# A nanobody against the helical surface of a chaperone ATPase

The surface covered by this nanobody was formed mostly by helices, with methionine, leucine and phenylalanine side chains lying among charged residues. It belonged to an ATPase with chaperone activity from Betaproteobacteria, of which the sequence may represent a single domain. Every structure and binding outcome described here came from computation, with no experimental measurement.

Target sequence: MSESQSMPVPGSFLALYEHARHGPRVPMREIIERHEFCEDLAGMMREPARALLHEMGITESDVLERCHRGLLDPGSGLSRAEADWVVRRLAELLA

Starting nanobody sequence: QVQLQESGGGLVQAGGSLRLSCAASGSILIIEITGWYRQAPGKQRELLASIESSGSTNYADSVKDRFTISRDNAKNTVYLQINSLKPEDTAVYYCNSLITIRDLYLYLYWGQGTQVTVSS

Computed backbone of the complex, before any changes:
């Protein structure tokens, strides 16, 4: 199937835009694009995270924290909410 | 401490080719994976290709016939060969890398981008 088809945006990602309290000023097309970016990033992190899990003394929660700290670096291009989401998505992908 | 620098962009006629470079420098233990993205005006960055430390590659369907990602471990450099360029390929091209440093922390670094402009 071609990449031209949109993935459904999960409720967990929609929630990042706080549409219930602050109003949904961000267009849905932008939300779809940011979700796709974050999903791709989580997918890219999957194998590097697995490699770290094989290091002595490293747990899944430790790996996820190390990934999270890296994503929170200002140069990542992610908001804090997006970084949090990517790590939760990565945890799902590692399960 | 770690820096990524893209190079190789420029102005090229439709049908031409460019080789983009993403050179990593600094205190690096392992470059786990490098991705190449592009961002056209008014659009979000899109992932085009990635390459893992193992050599495994992945491509977006839209570019898999024309783009090739490769790496040179001795130079800590990842390349993106972009062939049969079209005006719609005009964008700023960025690389990012997930890099492990000495304390086993995994960081995401981005380059500053290199402009590719394809004229008809």
């Amino acid at each position: 199937m071609s990449e031209s088809q949109s993935m459904p945006v999960p409720g967990s990602f929609l929630a990042l835009y706080e549409h219930a309290r602050h109003g949904p000023r961000v267009p849905m097309r932008e939300i779809i694009e940011r979700h796709e970016f974050c999903e791709d990033l989580a997918g890219m992190m999957r194998e590097p995270a697995r490699a770290l899990l094989h290091e002595m003394g490293i747990t899944e929660s430790d790996v996820l924290e190390r990934c999270h700290r890296g994503l929170l670096d200002p140069g990542s291009g992610l908001s804090r909410a997006e970084a949090d989401w990517v790590v939760r998505r990565l945890a799902e992908l590692l399960a | 401490q770690v820096q990524l620098q893209e190079s190789g962009g420029g102005l090229v006629q439709a049908g031409g080719s460019l080789r983009l470079s993403c050179a990593a420098s600094g205190s690096i233990l392992i470059i786990e994976i490098t991705g190449w993205y592009r961002q056209a005006p008014g659009k979000q960055r899109e992932l085009l290709a990635s390459i893992e430390s193992s050599g495994s590659t992945n491509y977006a369907d839209s570019v898999k016939d024309r783009f090739t990602i490769s790496r040179d471990n001795a130079k800590n450099t990842v390349y993106l060969q972009i062939n049969s360029l079209k005006p719609e390929d005009t964008a700023v091209y960025y690389c990012n890398s997930l890099i492990t440093i000495r304390d086993l922390y995994l960081y995401l670094y981005w380059g500053q981008g290199t402009q590719v402009t394809v004229s008809s």

Residues were numbered sequentially along each chain, without an antibody numbering scheme. In the starting model, the nanobody's CDR1 loop lay against target M44 and P48, while CDR3 extended across target L41, M45, L52 and the stretch from R66 to L71. The framework also took part, with Y37 and W110 both meeting target F37. Each mutant was compared with the parent sequence, meaning the best design available at that point.

## CDR3 beside target L52

The change L106A, in CDR3, was disfavored by the calculation. The parent's leucine rested against target L52, whereas the alanine mutant could not be placed on the target with confidence. Alanine retains only a methyl group, which was probably too little to cover this nonpolar spot.

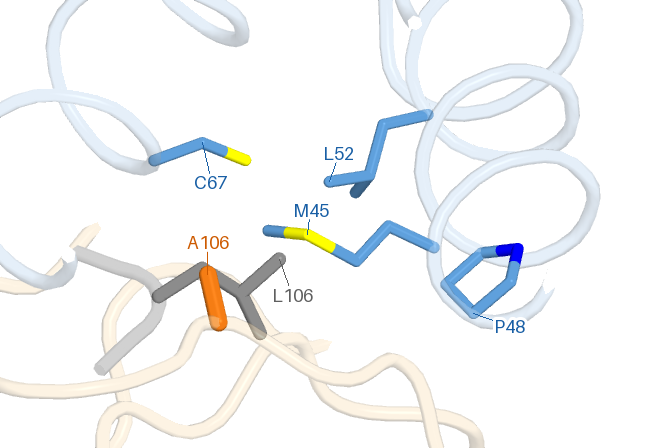
L106A is shown with target M45, P48, L52 and C67, with the old side chain in gray, the new one in orange and target residues in blue. Only one of the repeated predictions is pictured each time, with dashes for its possible hydrogen bonds; some don't hold up in repeat predictions, and the text doesn't count them.

Predicted affinity also fell with L106V, and the binding geometry was again uncertain. Valine is hydrophobic, but it is shorter than leucine and branches next to the backbone. Together, the two mutants suggested that leucine's reach mattered for the contact with target L52, and L106 was retained.

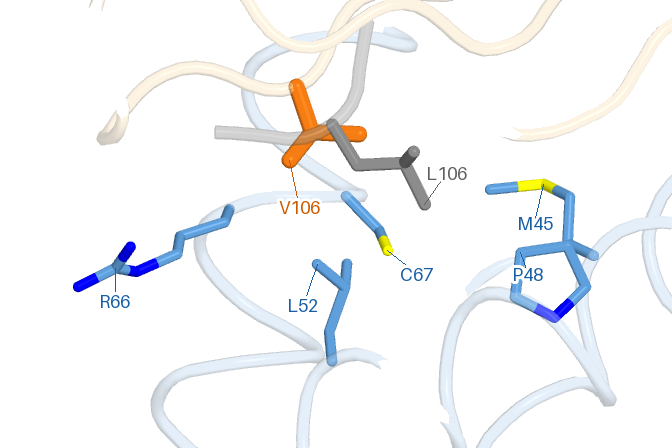
L106V is shown with target M45, P48, L52, R66 and C67.

## CDR1 over target M44

G35W, at the end of CDR1, was predicted to be neutral. The glycine had only grazed target M44, while the tryptophan formed a hydrogen bond to target D40 and the nanobody shifted. Binder E52 gained contact with target M44, L106 with M45 and L108 with F37, but I33 lost target P48 and L108 lost L71. The gains and losses appeared to cancel, and the change was not kept.

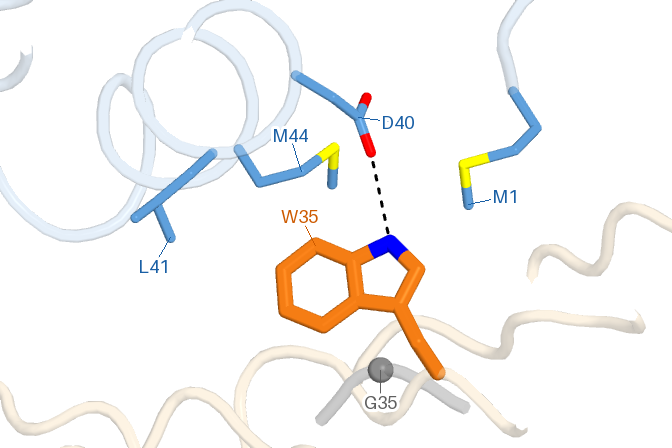
G35W is shown with target M1, D40, L41 and M44.

With I33G, also in CDR1, predicted affinity rose sharply. The isoleucine had lain against target M44 and P48, whereas the glycine hardly reached M44. As the nanobody repositioned, its L98 came against target L41 and M44, and its L106 against M45, although L108 drew away from target L71 and W110 no longer nestled against S76.

A plausible reading was that the isoleucine, despite its own contacts, had propped the nanobody away from a better fit between CDR3 and the hydrophobic patch. Glycine's greater backbone freedom may also have contributed. The I33G mutant became the parent sequence.

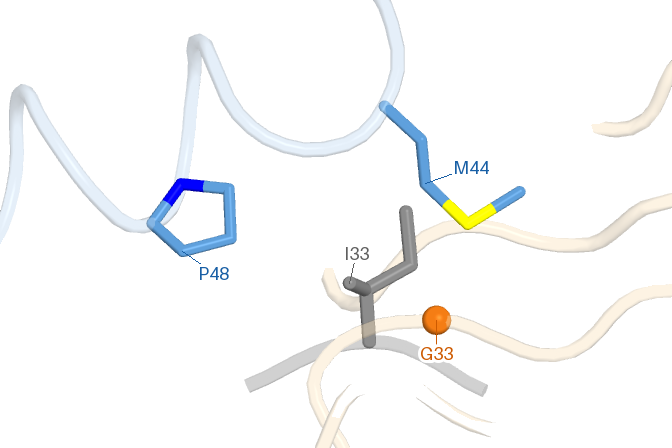
I33G is shown with target M44 and P48.

## The base of CDR3 near target F37 and L41

L108E was predicted to be strongly deleterious. In the parent, this CDR3 leucine sat against target F37, L41 and S76, but the mutant yielded no reliable arrangement of the complex. Burying a carboxylate among largely nonpolar groups would strip it of water with little compensation, which could account for the result.

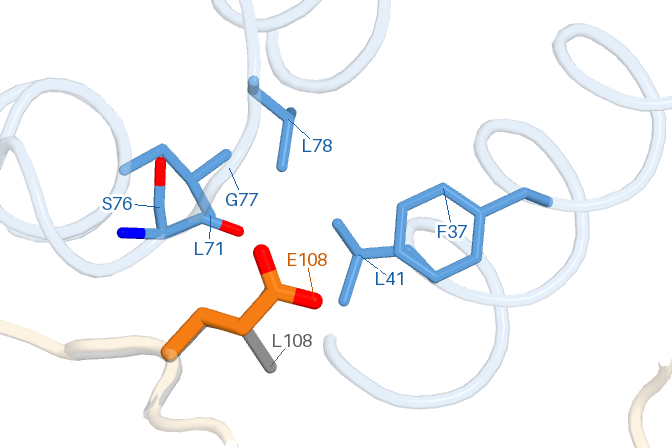
L108E, with the mutant laid onto the parent's pose, is shown with target F37, L41, L71, S76, G77 and L78.

The more conservative L108I likewise gave a far poorer predicted binder, again without a trustworthy placement. Isoleucine matches leucine in size and is similarly hydrophobic, so charge alone could not explain the sensitivity of this position. The site around target F37 and L41 seemed to require leucine's shape, with its branch farther from the backbone, and L108 stayed.

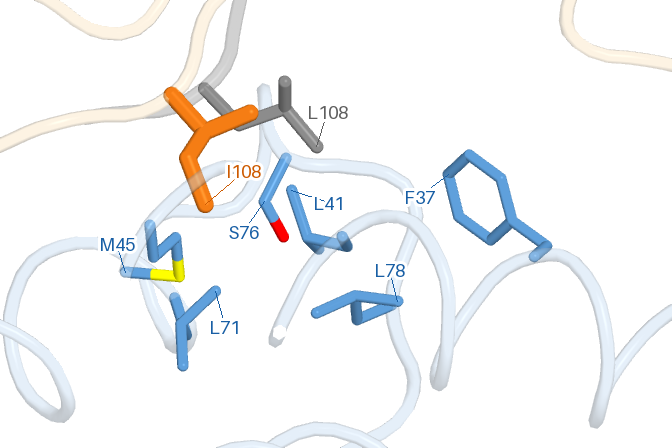
L108I is shown with target F37, L41, M45, L71, S76 and L78.

## Contacts around the hydrophobic patch

I30R, in CDR1, was favored by the calculation. The isoleucine had made no consistent contact, whereas the arginine formed a salt bridge with target E55. The backbone of binder L104 also gained a hydrogen bond to target R66. A long, positively charged side chain presumably suited this position because it could reach an acidic residue at the rim. The change was carried forward, making I30R/I33G the parent sequence.

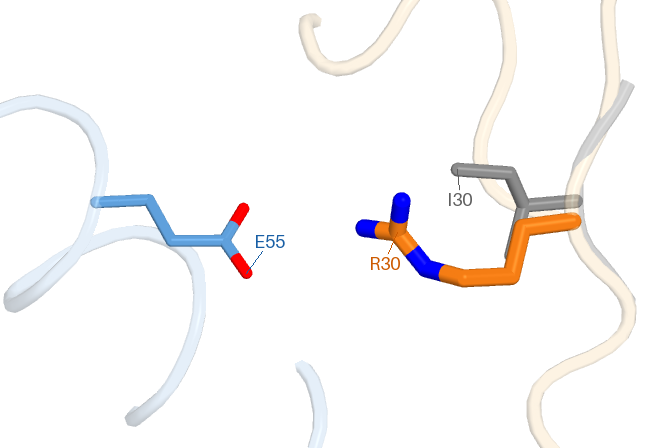
I30R is shown with target E55.

Predicted affinity dropped when Y105E was introduced into CDR3. The tyrosine had lain along target R66 and R69 and hydrogen-bonded to the latter, while the glutamate kept only a marginal contact with R69. An acid might seem a natural partner for arginines, but no salt bridge appeared. The broad aromatic ring probably fitted their long side chains better, and it was retained.

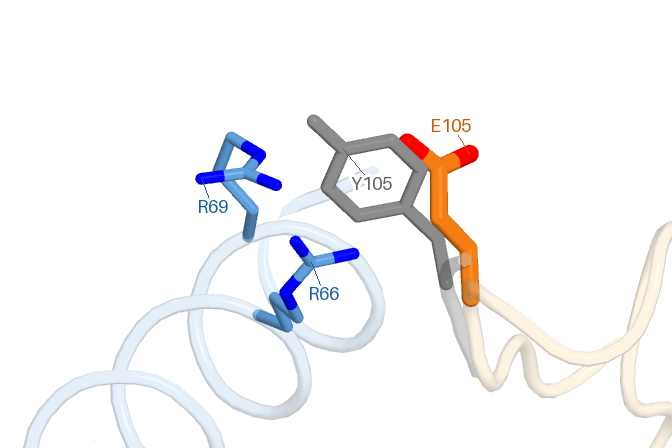
Y105E is shown with target R66 and R69.

The calculation strongly disfavored T34L, in CDR1. Threonine and leucine both made only glancing contact with target M44, so the contacts did not explain the loss. This position usually points into the nanobody's own core, where a different side chain might have disturbed the loop. The parent was unchanged.

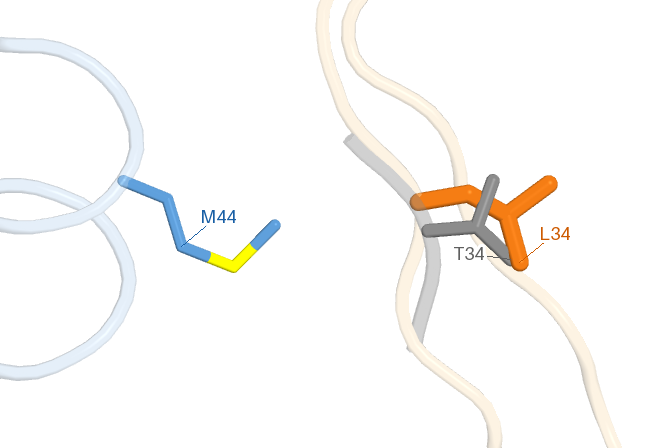
T34L is shown with target M44.

Y107M, in CDR3, was a poorer predicted binder than the parent. Methionine met target G70 and D73 just as tyrosine had, but the hydrogen bond from the binder L104 backbone to target R66 disappeared. The rigid ring may have steadied the loop in a way that flexible methionine could not, and tyrosine was kept.

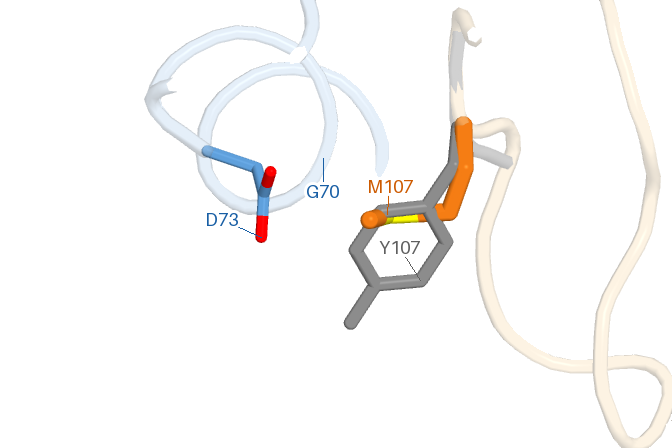
Y107M is shown with target G70 and D73.

## CDR3 over target M44, M45 and L52

Predicted affinity fell steeply with L98Y. The parent's leucine lay at the heart of the interface, against target L41, M44 and M45, and the tyrosine mutant had no dependable docking geometry. A larger ring bearing a hydroxyl was probably difficult to accommodate in this closely fitted, nonpolar site. The change was discarded.

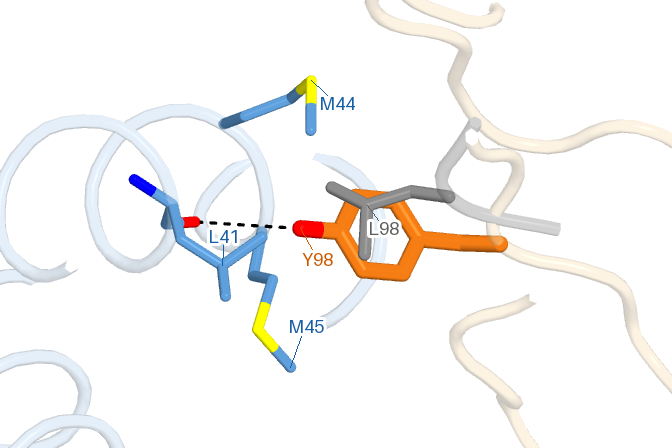
L98Y is shown with target L41, M44 and M45.

T100I, two residues further along CDR3, was predicted to be beneficial. Threonine had no persistent partner, but isoleucine reached target L52. The change preserved branching near the backbone while supplying more nonpolar surface, which likely suited the target's leucine.

In CDR2, binder S54 also gained backbone and side-chain hydrogen bonds to target E47, while binder E52 came close to that same negative charge. The benefit may therefore have extended beyond the new hydrophobic contact. I30R/I33G/T100I became the parent sequence.

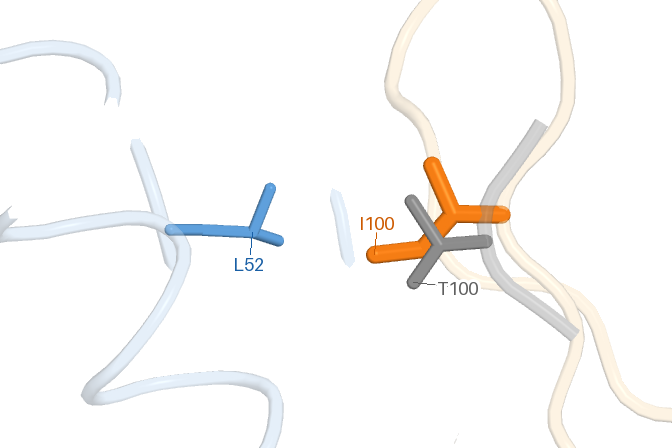
T100I is shown with target L52.

## The middle of the CDR3 loop

R102E was predicted to be highly deleterious. Neither the arginine nor the glutamate made a stable contact with the target, leaving the result without a direct structural explanation. The charge reversal might have altered the loop's conformation or weakened longer-range attraction to acidic target residues. R102 was retained.

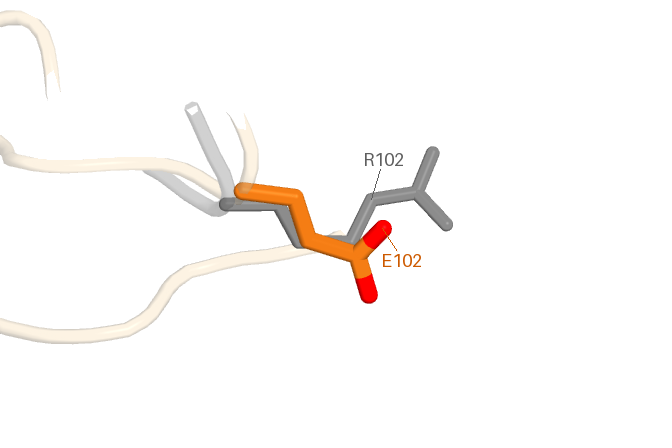
R102E is shown, with no target residue close enough to be drawn.

Next to it, I101G left predicted affinity essentially unchanged. Neither residue engaged the target consistently, although binder Q44, in the framework, gained a hydrogen bond to target E33. The isoleucine side chain thus appeared dispensable, but its removal offered no advantage and was not carried forward.

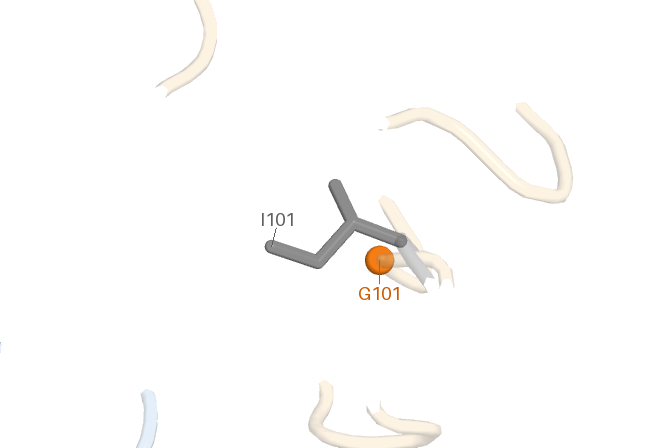
I101G is shown, with no target residue close enough to be drawn.

## The charged borders at target D40 and R66

S50R, in CDR2, was neither favored nor disfavored by the calculation. Serine had touched target M44; arginine preserved that contact and also lay against target D40, forming a salt bridge with it. Framework R45 of the binder gained a salt bridge to target E33 as well. The cost of desolvating the charges and immobilizing a long side chain may have offset these attractions, and the parent was kept.

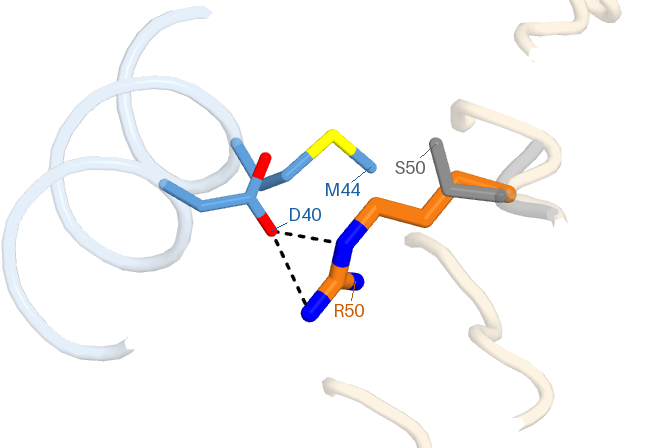
S50R is shown with target D40 and M44.

L104R, in CDR3, also proved neutral in the prediction. Both leucine and arginine contacted target M56, and both formed a backbone hydrogen bond to target R66. The tolerance was understandable, since that bond did not involve the side chain and arginine's aliphatic stem could stand in for leucine. The change was not adopted.

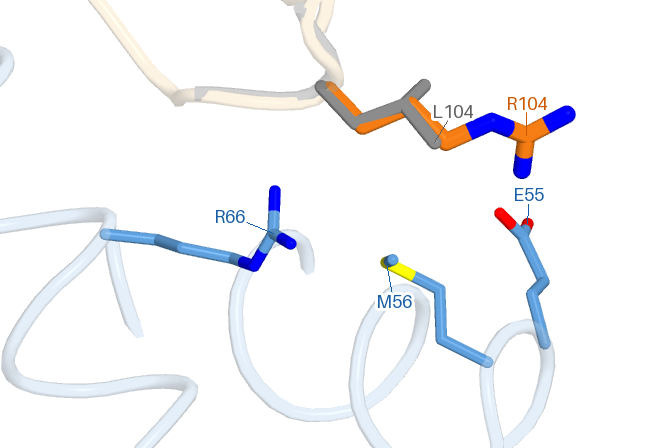
L104R is shown with target E55, M56 and R66.

## What the target surface favored

The best design overall was I30R/I33G/T100I. It was a far better predicted binder than the starting nanobody, and its interface was modelled with confidence.

Final nanobody sequence: QVQLQESGGGLVQAGGSLRLSCAASGSILRIEGTGWYRQAPGKQRELLASIESSGSTNYADSVKDRFTISRDNAKNTVYLQINSLKPEDTAVYYCNSLIIIRDLYLYLYWGQGTQVTVSS

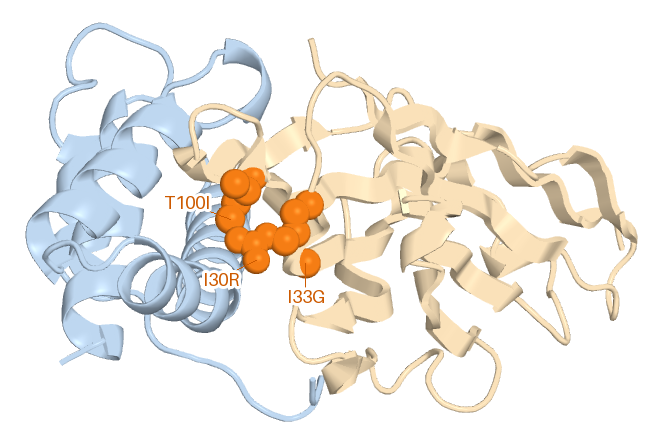
The whole final complex is shown with the target in pale blue, the binder in pale orange and the side chains that differ from the start as orange spheres.

The predictions favored closely fitted aliphatic side chains over the target's hydrophobic patch. In the final model, binder L98 covered target L41, M44 and M45, L106 met M45, P48 and C67, L108 met L41 and S76, and I100 reached L52. Glycine at binder position 33 seemed to give this arrangement room. Framework Y37 and W110 covered target F37, although neither was varied.

Around the patch, the calculation preferred arginine at binder position 30, opposite target E55, and tyrosine at positions 105 and 107, beside target R66 and R69 and beside G70 and D73, respectively. Backbone hydrogen bonds from binder D103 and L104 to target R66, and hydrogen bonds from S53 and S54 to target E47, completed the rim. Binder positions 35, 50, 101 and 104 tolerated the changes tried, and added polar contacts did not by themselves guarantee higher predicted affinity.

The predictions argued against shortening binder L106, enlarging L98 to tyrosine, or exchanging L108 even for its isomer. They also disfavored glutamate at binder positions 102, 105 and 108, methionine at 107 and leucine at 34. Above all, they favored side chains of the appropriate length and shape in the nonpolar center, with enough clearance for CDR3 to settle against it.